# Reading a Nanobody Interface on Ribosomal Protein S20

The site considered here lies on a helical protein with a strongly basic surface. Lysines and arginines line its helices, with leucines and isoleucines set between them. A binder therefore faces two demands at once: it must answer a crowd of positive charges, and it must cover greasy patches that would otherwise sit against water. Satisfying one demand can easily spoil the other.

The target is 30S ribosomal protein S20 from Mycoplasmoides, a protein that binds ribosomal RNA in the small subunit. The binder is a nanobody, a single antibody domain that usually grips its target with three loops, CDR1, CDR2 and CDR3. Residues are numbered sequentially along each chain, not by an antibody scheme.

Target sequence: MANIKSNAKSAERARAARTVHKAEKSYLRNRIKEAKATGNSDKVNLAFKALDSKASKGLIKKSTANRLKSRLAKHVNKMNSPQNNNQ

Starting nanobody sequence: QVQLQESGGGLVQPGGSLRLSCAASGSDIRDVSVGWYRQAPGKQREPVAISDFDGNTEYAEPVKGRFTISRDNAQNKVYLQMNSLKPEDTAVYYCWLNDLIVLLESWGQGTQVTVSS

A model of the two together, with the target as the first chain:
């Protein structure tokens, strides 16, 4: 049963593709997750700060950051609406 | 809530081409990461082509130069053009979506691609 080479090659391909997603992952995702979980304005502002920081560093486009901020604000406002407060 | 429906799979000869399509509903794909993964029998699901939320594309090494991911944000669709197909490309291909804002990862049900000599 000589499948070890095949498995290692598949794992290498998976790691390479995961590297592609690195910039959209960790810090931004955590800030957005916390803002969504709490609906807290301080946490929303941390997520905005993270998006603006990435855009300032050229890691994402400013237009993308602005649209994501707008979407996040709308999403949190929807969550905090009495009509949709059941999550 | 987000639904992904793939189409365009089938049987093809080595060297042939196929174009996979994925229709997304329940989520606007603009500013969302979308892509294609594949899984051959007895193997782990692996990424094939990704178009990230900022529009940058990346490909797995075995498909570079042969496969092209694209999207049509107006029609909310994602495509995978697969050229110069080889028997080792045989797999179920899954459309994938990751929406950073709603913290949602979604998968299609898959479409079979079979490349037989």
């Amino acid at each position: 049963m000589a499948n070890i080479k095949s498995n290692a090659k598949s794992a290498e391909r998976a790691r390479a593709a995961r590297t592609v997603h690195k910039a959209e992952k960790s810090y931004l995702r955590n800030r957005i997750k916390e803002a969504k979980a709490t609906g807290n304005s301080d946490k929303v502002n941390l997520a905005f700060k993270a998006l603006d920081s990435k855009a300032s560093k050229g890691l994402i486009k400013k237009s993308t950051a602005n649209r994501l901020k707008s979407r996040l604000a709308k999403h949190v406002n929807k969550m905090n609406s009495p009509q949709n407060n059941n999550q | 809530q987000v639904q992904l429906q793939e189409s365009g799979g089938g049987l093809v000869q080595p060297g042939g081409s196929l174009r996979l399509s994925c229709a997304a509903s329940g989520s606007d794909i603009r500013d969302v990461s979308v892509g294609w993964y594949r899984q051959a029998p007895g193997k782990q699901r692996e990424p094939v082509a990704i178009s990230d939320f900022d529009g940058n594309t990346e490909y797995a090494e075995p498909v570079k130069g042969r496969f092209t991911i694209s999207r049509d944000n107006a029609q909310n669709k994602v495509y995978l053009q697969m050229n110069s197909l080889k028997p080792e490309d045989t797999a179920v291909y899954y459309c994938w979506l990751n929406d950073l804002i709603v913290l949602l990862e979604s998968w299609g049900q898959g479409t079979q691609v079979t490349v037989s000599s």

The effects described below come from computer-predicted structures judged at the binding interface, not from laboratory measurements.

In the starting model, the nanobody's CDR1 placed D31 in a salt bridge with the target's R67, and R30 near that same arginine. CDR2 laid F53 over I60, T64 and L68 of the target, with D54 beside K61. In CDR3, D99 paired with the target's R71, while L100, I101 and L103 covered hydrophobic and aliphatic surface along the helices. Each variant below is compared with the running best, which at first is this starting design.

## 1. N56→G

N56 sits in CDR2 of the nanobody. In the starting model it had no steady contact with the target, so the edit removed a polar side chain from a position that was doing little visible work.

The variant came out level with the running best in the prediction, and the starting design stayed in place. G56 could not be placed reliably. Since N56 had made no steady contact, there was little for the edit to lose.

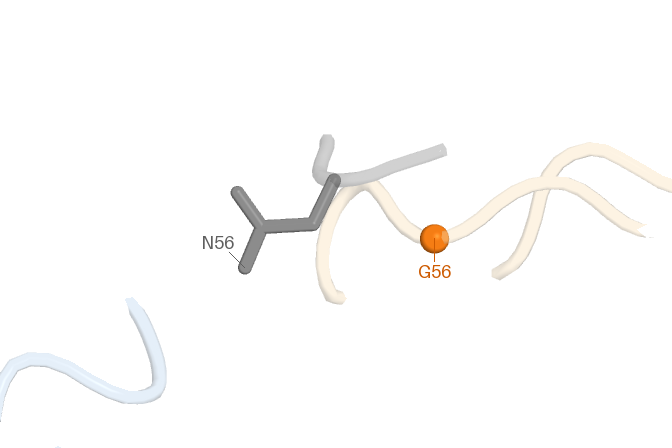
Close-up of N56→G, with the old side chain in gray and the new residue in orange; no target residue, which would be blue, is close enough to be drawn. Throughout, dashed lines are the polar contacts of just the one model drawn; some don't hold up in repeat predictions, and the text doesn't count them.

## 2. L103→G

L103, in CDR3, rested against the target's K33 and K36. Lysines carry long aliphatic stems, so a leucine can find nonpolar surface even on charged residues. Glycine has no side chain with which to do so.

In silico, the variant performed about as well as the running best, which was kept. G103 only grazed K36. Elsewhere, F53 lost its contact with the target's T64, and D54 lost side-chain hydrogen bonds to T64 and to the backbone of K61. The contacts do not explain why these losses left the prediction nearly unchanged.

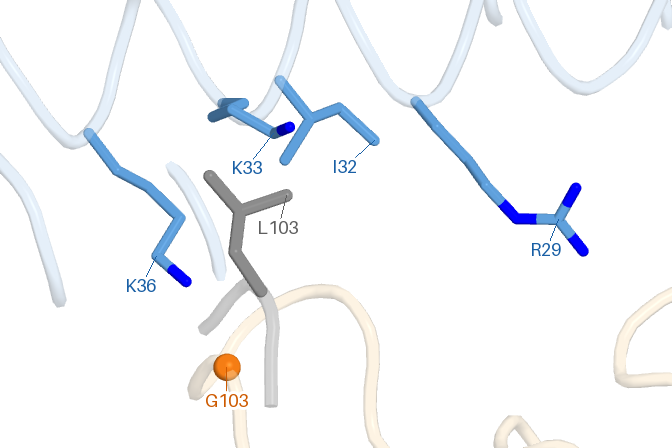
Close-up of L103→G, with target residues R29, I32, K33 and K36 drawn.

## 3. L100→W

L100, also in CDR3, nestled against the target's R29 and I32. The edit exchanged a medium-sized aliphatic side chain for a much larger aromatic one.

This variant underperformed the running best in silico and was not carried forward. The model gave no trustworthy placement for W100, so its contacts cannot be read. The likely reason is size: tryptophan may be too bulky for the space leucine occupied.

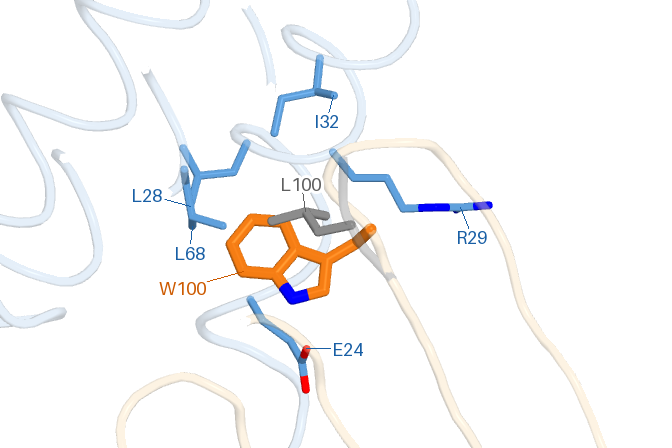
Close-up of L100→W laid onto the earlier design's pose, with target residues including R29 and I32.

## 4. D31→Y

D31 in CDR1 lay against the target's R67 and formed a salt bridge with it. Tyrosine is larger and aromatic, and can hydrogen-bond, but it has no negative charge.

The edit was predicted to diminish binding, so the starting design remained the running best. Y31 had no dependable position in the model. Loss of the charge that had paired with R67 probably contributed.

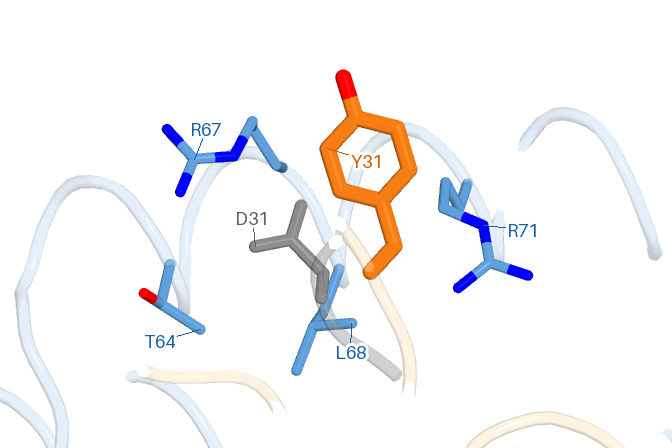
Close-up of D31→Y laid onto the earlier design's pose, with target residues T64, R67, L68 and R71.

## 5. D54→Y

D54 in CDR2 was among the busiest residues in the interface. It touched the target's I60, K61 and T64. Its backbone hydrogen-bonded to K61, and its side chain hydrogen-bonded to T64 and to the backbone of K61. The edit put a large aromatic residue in this compact, polar setting.

The predicted effect was negative, and the running best did not change. The pose of Y54 was too uncertain to show which contacts survived. Tyrosine's extra bulk probably made the small aspartate's network hard to reproduce.

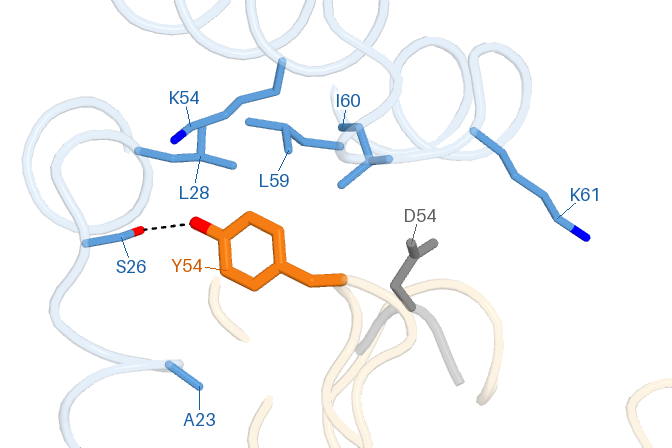
Close-up of D54→Y, with target residues including L59, I60 and K61.

## 6. D31→V

This edit returned to D31 and its salt bridge with the target's R67. Valine is closer to aspartate in size than tyrosine is, but it is entirely nonpolar.

The variant came out behind in the prediction and was set aside. V31 could not be positioned with confidence. As with tyrosine, the likely cost was the negative charge, which valine cannot supply to R67.

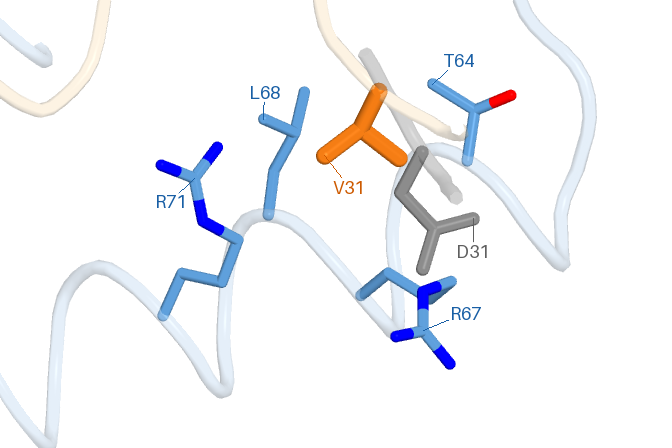
Close-up of D31→V, with target residues T64, R67, L68 and R71.

## 7. D52→A, F53→P and W96→F

Three edits were made together. In CDR2, D52 had no steady target contact, while its neighbor F53 covered I60, T64 and L68 of the target. In CDR3, W96 also lacked a steady contact. The combination removed a charge at 52, replaced an aromatic ring with proline at 53, and exchanged one aromatic residue for another at 96.

Together, the edits were predicted to diminish binding, and the running best was retained. None of the three new residues had a reliable pose. Losing the ring at 53 is a plausible contributor, because that residue had made the direct contacts, but the bundle cannot assign the cost to any one edit.

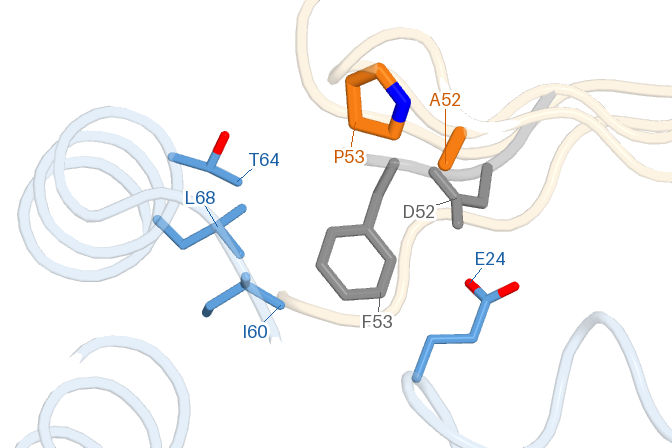
Close-up of F53→P and D52→A laid onto the earlier design's pose, with target residues E24, I60, T64 and L68.

## 8. R30→I

R30 in CDR1 placed its positive charge close to the target's R67, which is also positive. Isoleucine is uncharged and hydrophobic.

This variant outperformed the running best in silico and replaced it, so I30 was carried forward. The new side chain made only slight contact with R67. The gain therefore probably owed more to relieving the repulsion between like charges than to any strong new contact.

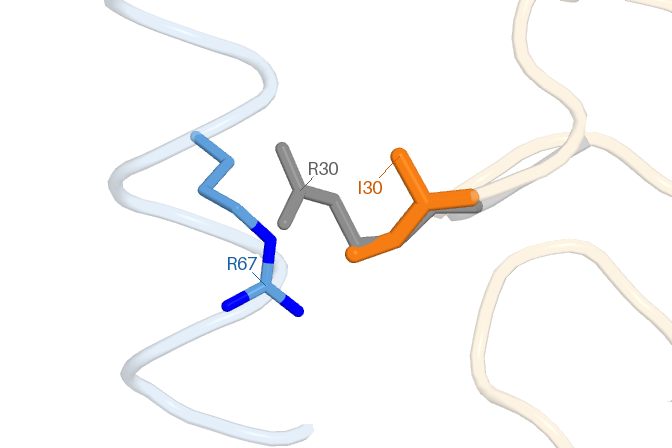
Close-up of R30→I, with target residue R67.

## 9. L103→G

The leucine-to-glycine edit at 103 was repeated, now with I30 present. L103 still leaned on the target's K33 and K36.

This time the variant came out behind, and the running best kept L103. G103 had only a marginal contact with K36. Other parts of the interface rearranged: D31 gained a hydrogen bond to the target's T64, and D52 and D54 gained salt bridges with R29 and K25, respectively. In exchange, F53 lost I60 and T64, and the backbone of D54 lost its hydrogen bond to K61. The missing leucine side chain offers a simple partial explanation, though the wider rearrangement prevents a clean accounting.

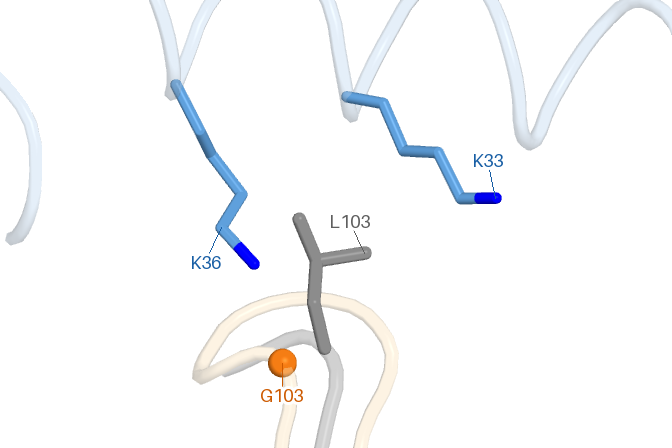
Close-up of L103→G in the design carrying I30, with target residues K33 and K36.

## 10. N98→D

N98 in CDR3 made only slight contact with the target's R29. Aspartate is nearly the same size as asparagine but adds a negative charge.

The variant was predicted to bind about as well as the running best, which was left unchanged. D98 did form a salt bridge with R29, as opposite charges would allow. However, the whole pose shifted, and F53 lost its contact with the target's K25. The shift may have offset the new charge pairing, but the contacts do not settle the matter.

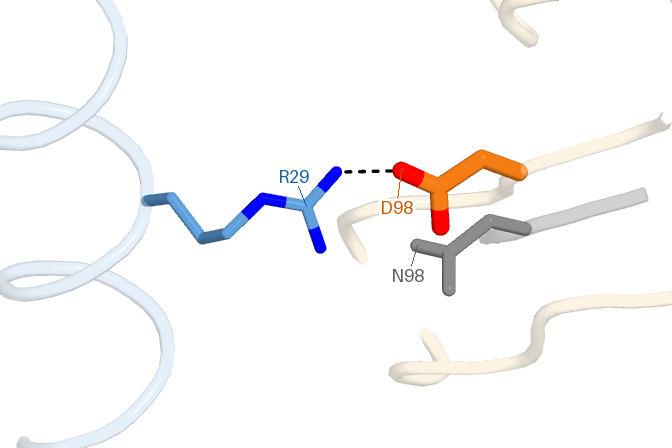
Close-up of N98→D, with target residue R29.

## 11. D54→N

At D54, the edit kept the side chain's size and polarity but removed its charge. The aspartate still had its contacts with the target's I60, K61 and T64, including hydrogen bonds made by both its backbone and its side chain.

The predicted effect was negative, so D54 stayed in the running best. N54 had no well-defined pose. Asparagine can still hydrogen-bond, and without a readable interface the contacts do not explain the drop.

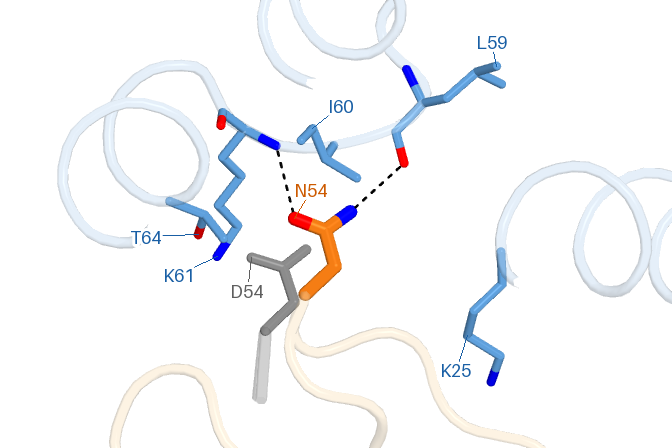
Close-up of D54→N, with target residues K25, L59, I60, K61 and T64.

## 12. D31→Q, N56→D and D99→W

This variant changed all three loops. D31 formed its salt bridge with the target's R67, N56 lightly touched K25, and D99 formed a salt bridge with R71. The edits neutralized two acids, at 31 and 99, and introduced a new one at 56.

The variant fell far behind in the prediction, and the running best was unchanged. None of the new residues could be placed dependably. Losing two negative charges that faced target arginines is a likely cause, although the effects of the three edits cannot be separated.

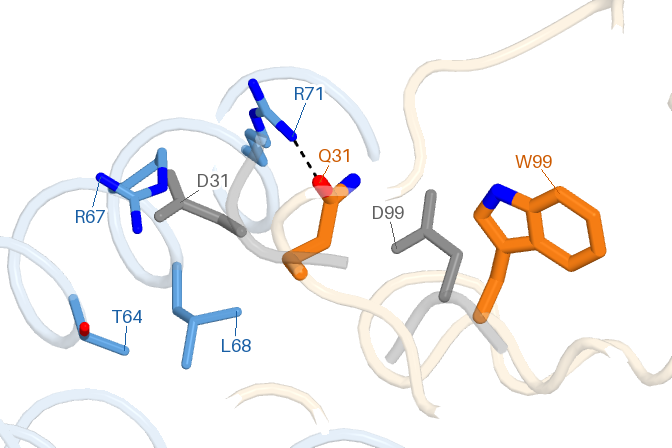
Close-up of D31→Q and D99→W, with target residues T64, R67, L68 and R71.

## 13. I30→E, V32→D and S33→T

All three edits fell in CDR1. I30 made slight contact with the target's R67, V32 did the same with R71, and S33 had no steady contact. The changes put two acids near basic residues and added a methyl group at 33.

The variant was predicted to diminish binding by a large margin and was not kept. No new side chain had a trustworthy pose. Opposite charges nearby might have been expected to help, so the contacts leave this result unexplained. Nor can the bundle show which edit did the harm.

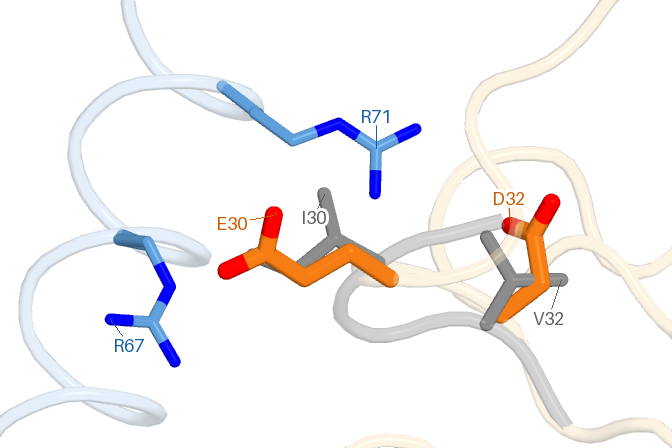
Close-up of I30→E and V32→D laid onto the earlier design's pose, with target residues R67 and R71.

## 14. L100→R

L100 still rested against the target's R29 and I32. Arginine replaced this nonpolar side chain with a long, positively charged one.

The variant underperformed by a wide margin in silico, and L100 remained. R100 was not confidently placed. Putting a positive charge beside R29, while giving up a hydrophobic partner for I32, probably accounts for much of the loss.

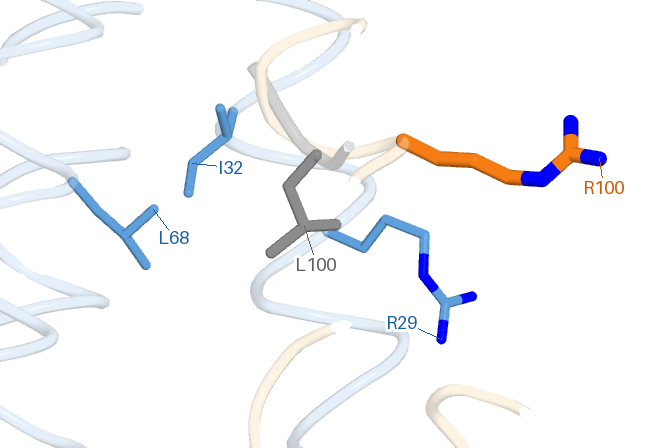
Close-up of L100→R, with target residues R29, I32 and L68.

## 15. F53→D, D99→W and I101→F

F53 covered K25, L28, I60, T64 and L68 of the target. D99 held its salt bridge with R71, and I101 sat against L68, R71 and L72. The edits replaced an aromatic residue with an acid, an acid with an aromatic residue, and an aliphatic residue with a larger aromatic one.

The combination came out far behind, leaving the running best as it was. The three new residues had no reliable positions. Loss of hydrophobic cover at 53 and of charge pairing at 99 may both have contributed, but their shares cannot be separated from that of I101→F.

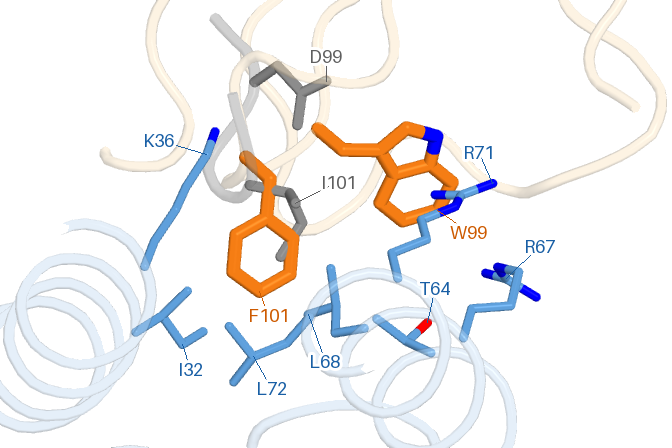
Close-up of I101→F and D99→W, with target residues including L68, R71 and L72.

## 16. D54→N, N56→G and V102→A

D54 contacted I60, K61 and T64 of the target through its familiar network. N56 lightly touched K25, and V102 in CDR3 lightly touched K36. The edits removed a charge at 54 and trimmed the side chains at 56 and 102.

Together, they were predicted to boost binding, and all three joined I30 in the new running best. N54's side chain hydrogen-bonded to the backbone of the target's L59 and K61, and the residue also lay against I60. G56 had no steady contact, while the backbone of A102 hydrogen-bonded to K36. There were losses too: D52 gave up a salt bridge with K25, and F53 lost K25 and L28. D54→N alone had come out behind, so the gain depended on its companions, but which one mattered remains unresolved.

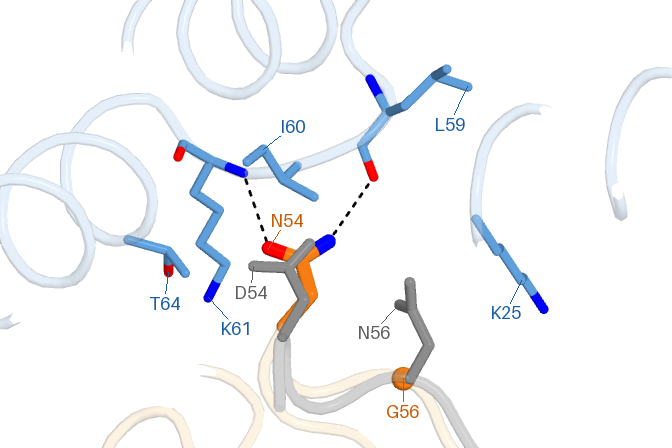
Close-up of D54→N and N56→G, with target residues K25, L59, I60, K61 and T64.

## 17. N98→D

The edit at 98 was tried again, now alongside I30, N54, G56 and A102. N98 again made only slight contact with the target's R29.

The variant came out far ahead and became the running best, with D98 carried forward. D98 formed salt bridges with both K25 and R29. S33 gained a hydrogen bond to K25, while D52 reached T19 and hydrogen-bonded through its side chain to the backbone of V20. N54 lost its bond to the backbone of L59, and L103 lost R29. Placing a negative charge between two basic residues is the likeliest source of the gain, helped by a setting that differed from the earlier attempt.

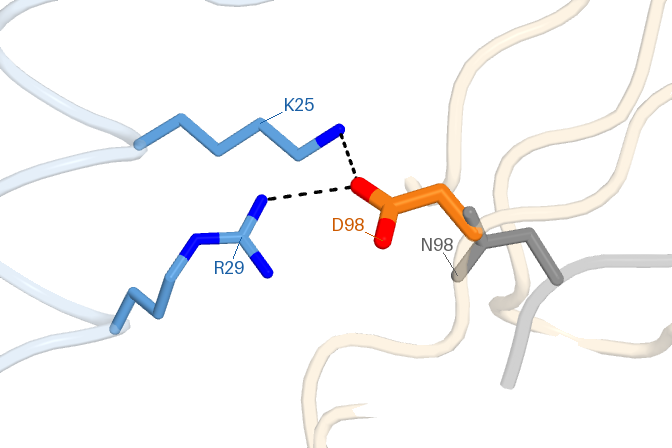
Close-up of N98→D, with target residues K25 and R29.

## 18. A102→S

At A102, the backbone hydrogen-bonded to the target's K36. Serine is only slightly larger than alanine but adds a hydroxyl group.

The prediction put this variant level with the running best, which kept A102. The backbone bond to K36 remained. D31 gained contacts with T64 and L68, while N54 lost its hydrogen bond to T64 and L100 lost I32. These gains and losses may roughly balance.

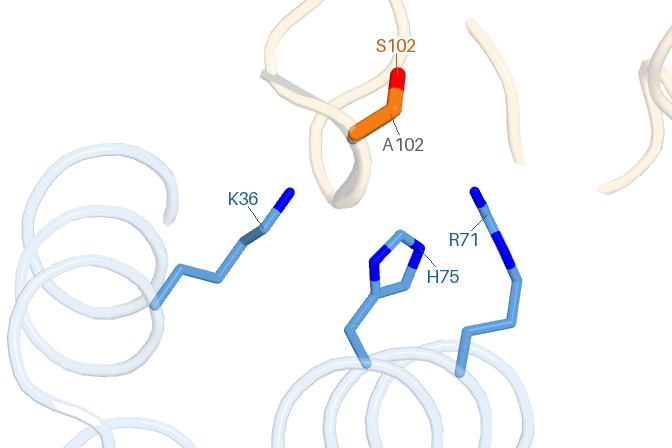
Close-up of A102→S, with target residues K36, R71 and H75.

## The best design

The best design overall was the one from variant 17, carrying R30→I, D54→N, N56→G, N98→D and V102→A. It came out far ahead of the starting design in the prediction, with a confidently modelled interface.

Best nanobody sequence: QVQLQESGGGLVQPGGSLRLSCAASGSDIIDVSVGWYRQAPGKQREPVAISDFNGGTEYAEPVKGRFTISRDNAQNKVYLQMNSLKPEDTAVYYCWLDDLIALLESWGQGTQVTVSS

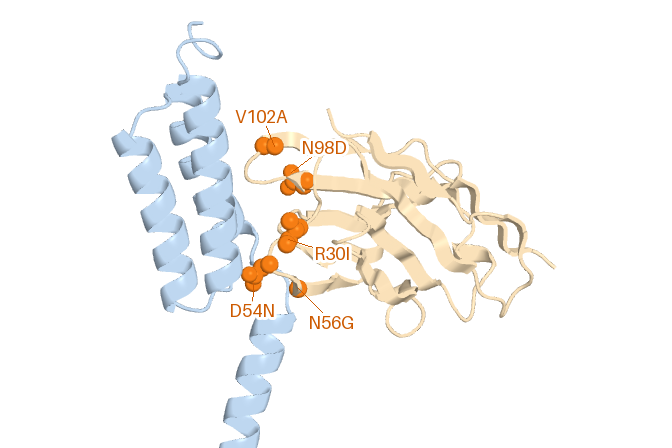
The whole complex, with the target in pale blue, the nanobody in pale orange, and side chains that differ from the start shown as orange spheres.

## What this target wants from a binder

The predictions favor acids placed opposite the target's basic residues. D31 faces R67, and every replacement tried there came out behind, although glutamine was tested only in a bundle. D99 pairs with R71; tryptophan appeared there only in combinations that fared badly. D98 can engage K25 and R29, but its benefit depended on the rest of the design: the same edit was neutral in one setting and strongly favorable in another.

Between those charges, the predictions favor hydrophobic side chains of suitable size. L100 suits the surface around R29 and I32 better than either bulky tryptophan or positively charged arginine. F53 covers I60, T64 and L68, while I101 reaches I32, L68 and L72. Their replacements were tested only in bundles, so the case for keeping them is reasonable but less certain. L103 is also worth keeping beside K33 and K36, since glycine was neutral once and unfavorable once.

Position 54 calls for a compact polar residue. Tyrosine fared poorly, and asparagine succeeded only with companion edits. Small residues are tolerated at 102, where the backbone meets K36, and glycine is acceptable at 56.

Above all, the predictions advise against a positive charge near R67 or R29. Isoleucine at 30 was better than arginine, but the failed bundle containing glutamate does not show that an acid there is harmful by itself. The broader lesson is to match charge where the target is basic, keep nonpolar cover between those points, and retest promising edits when their surroundings change.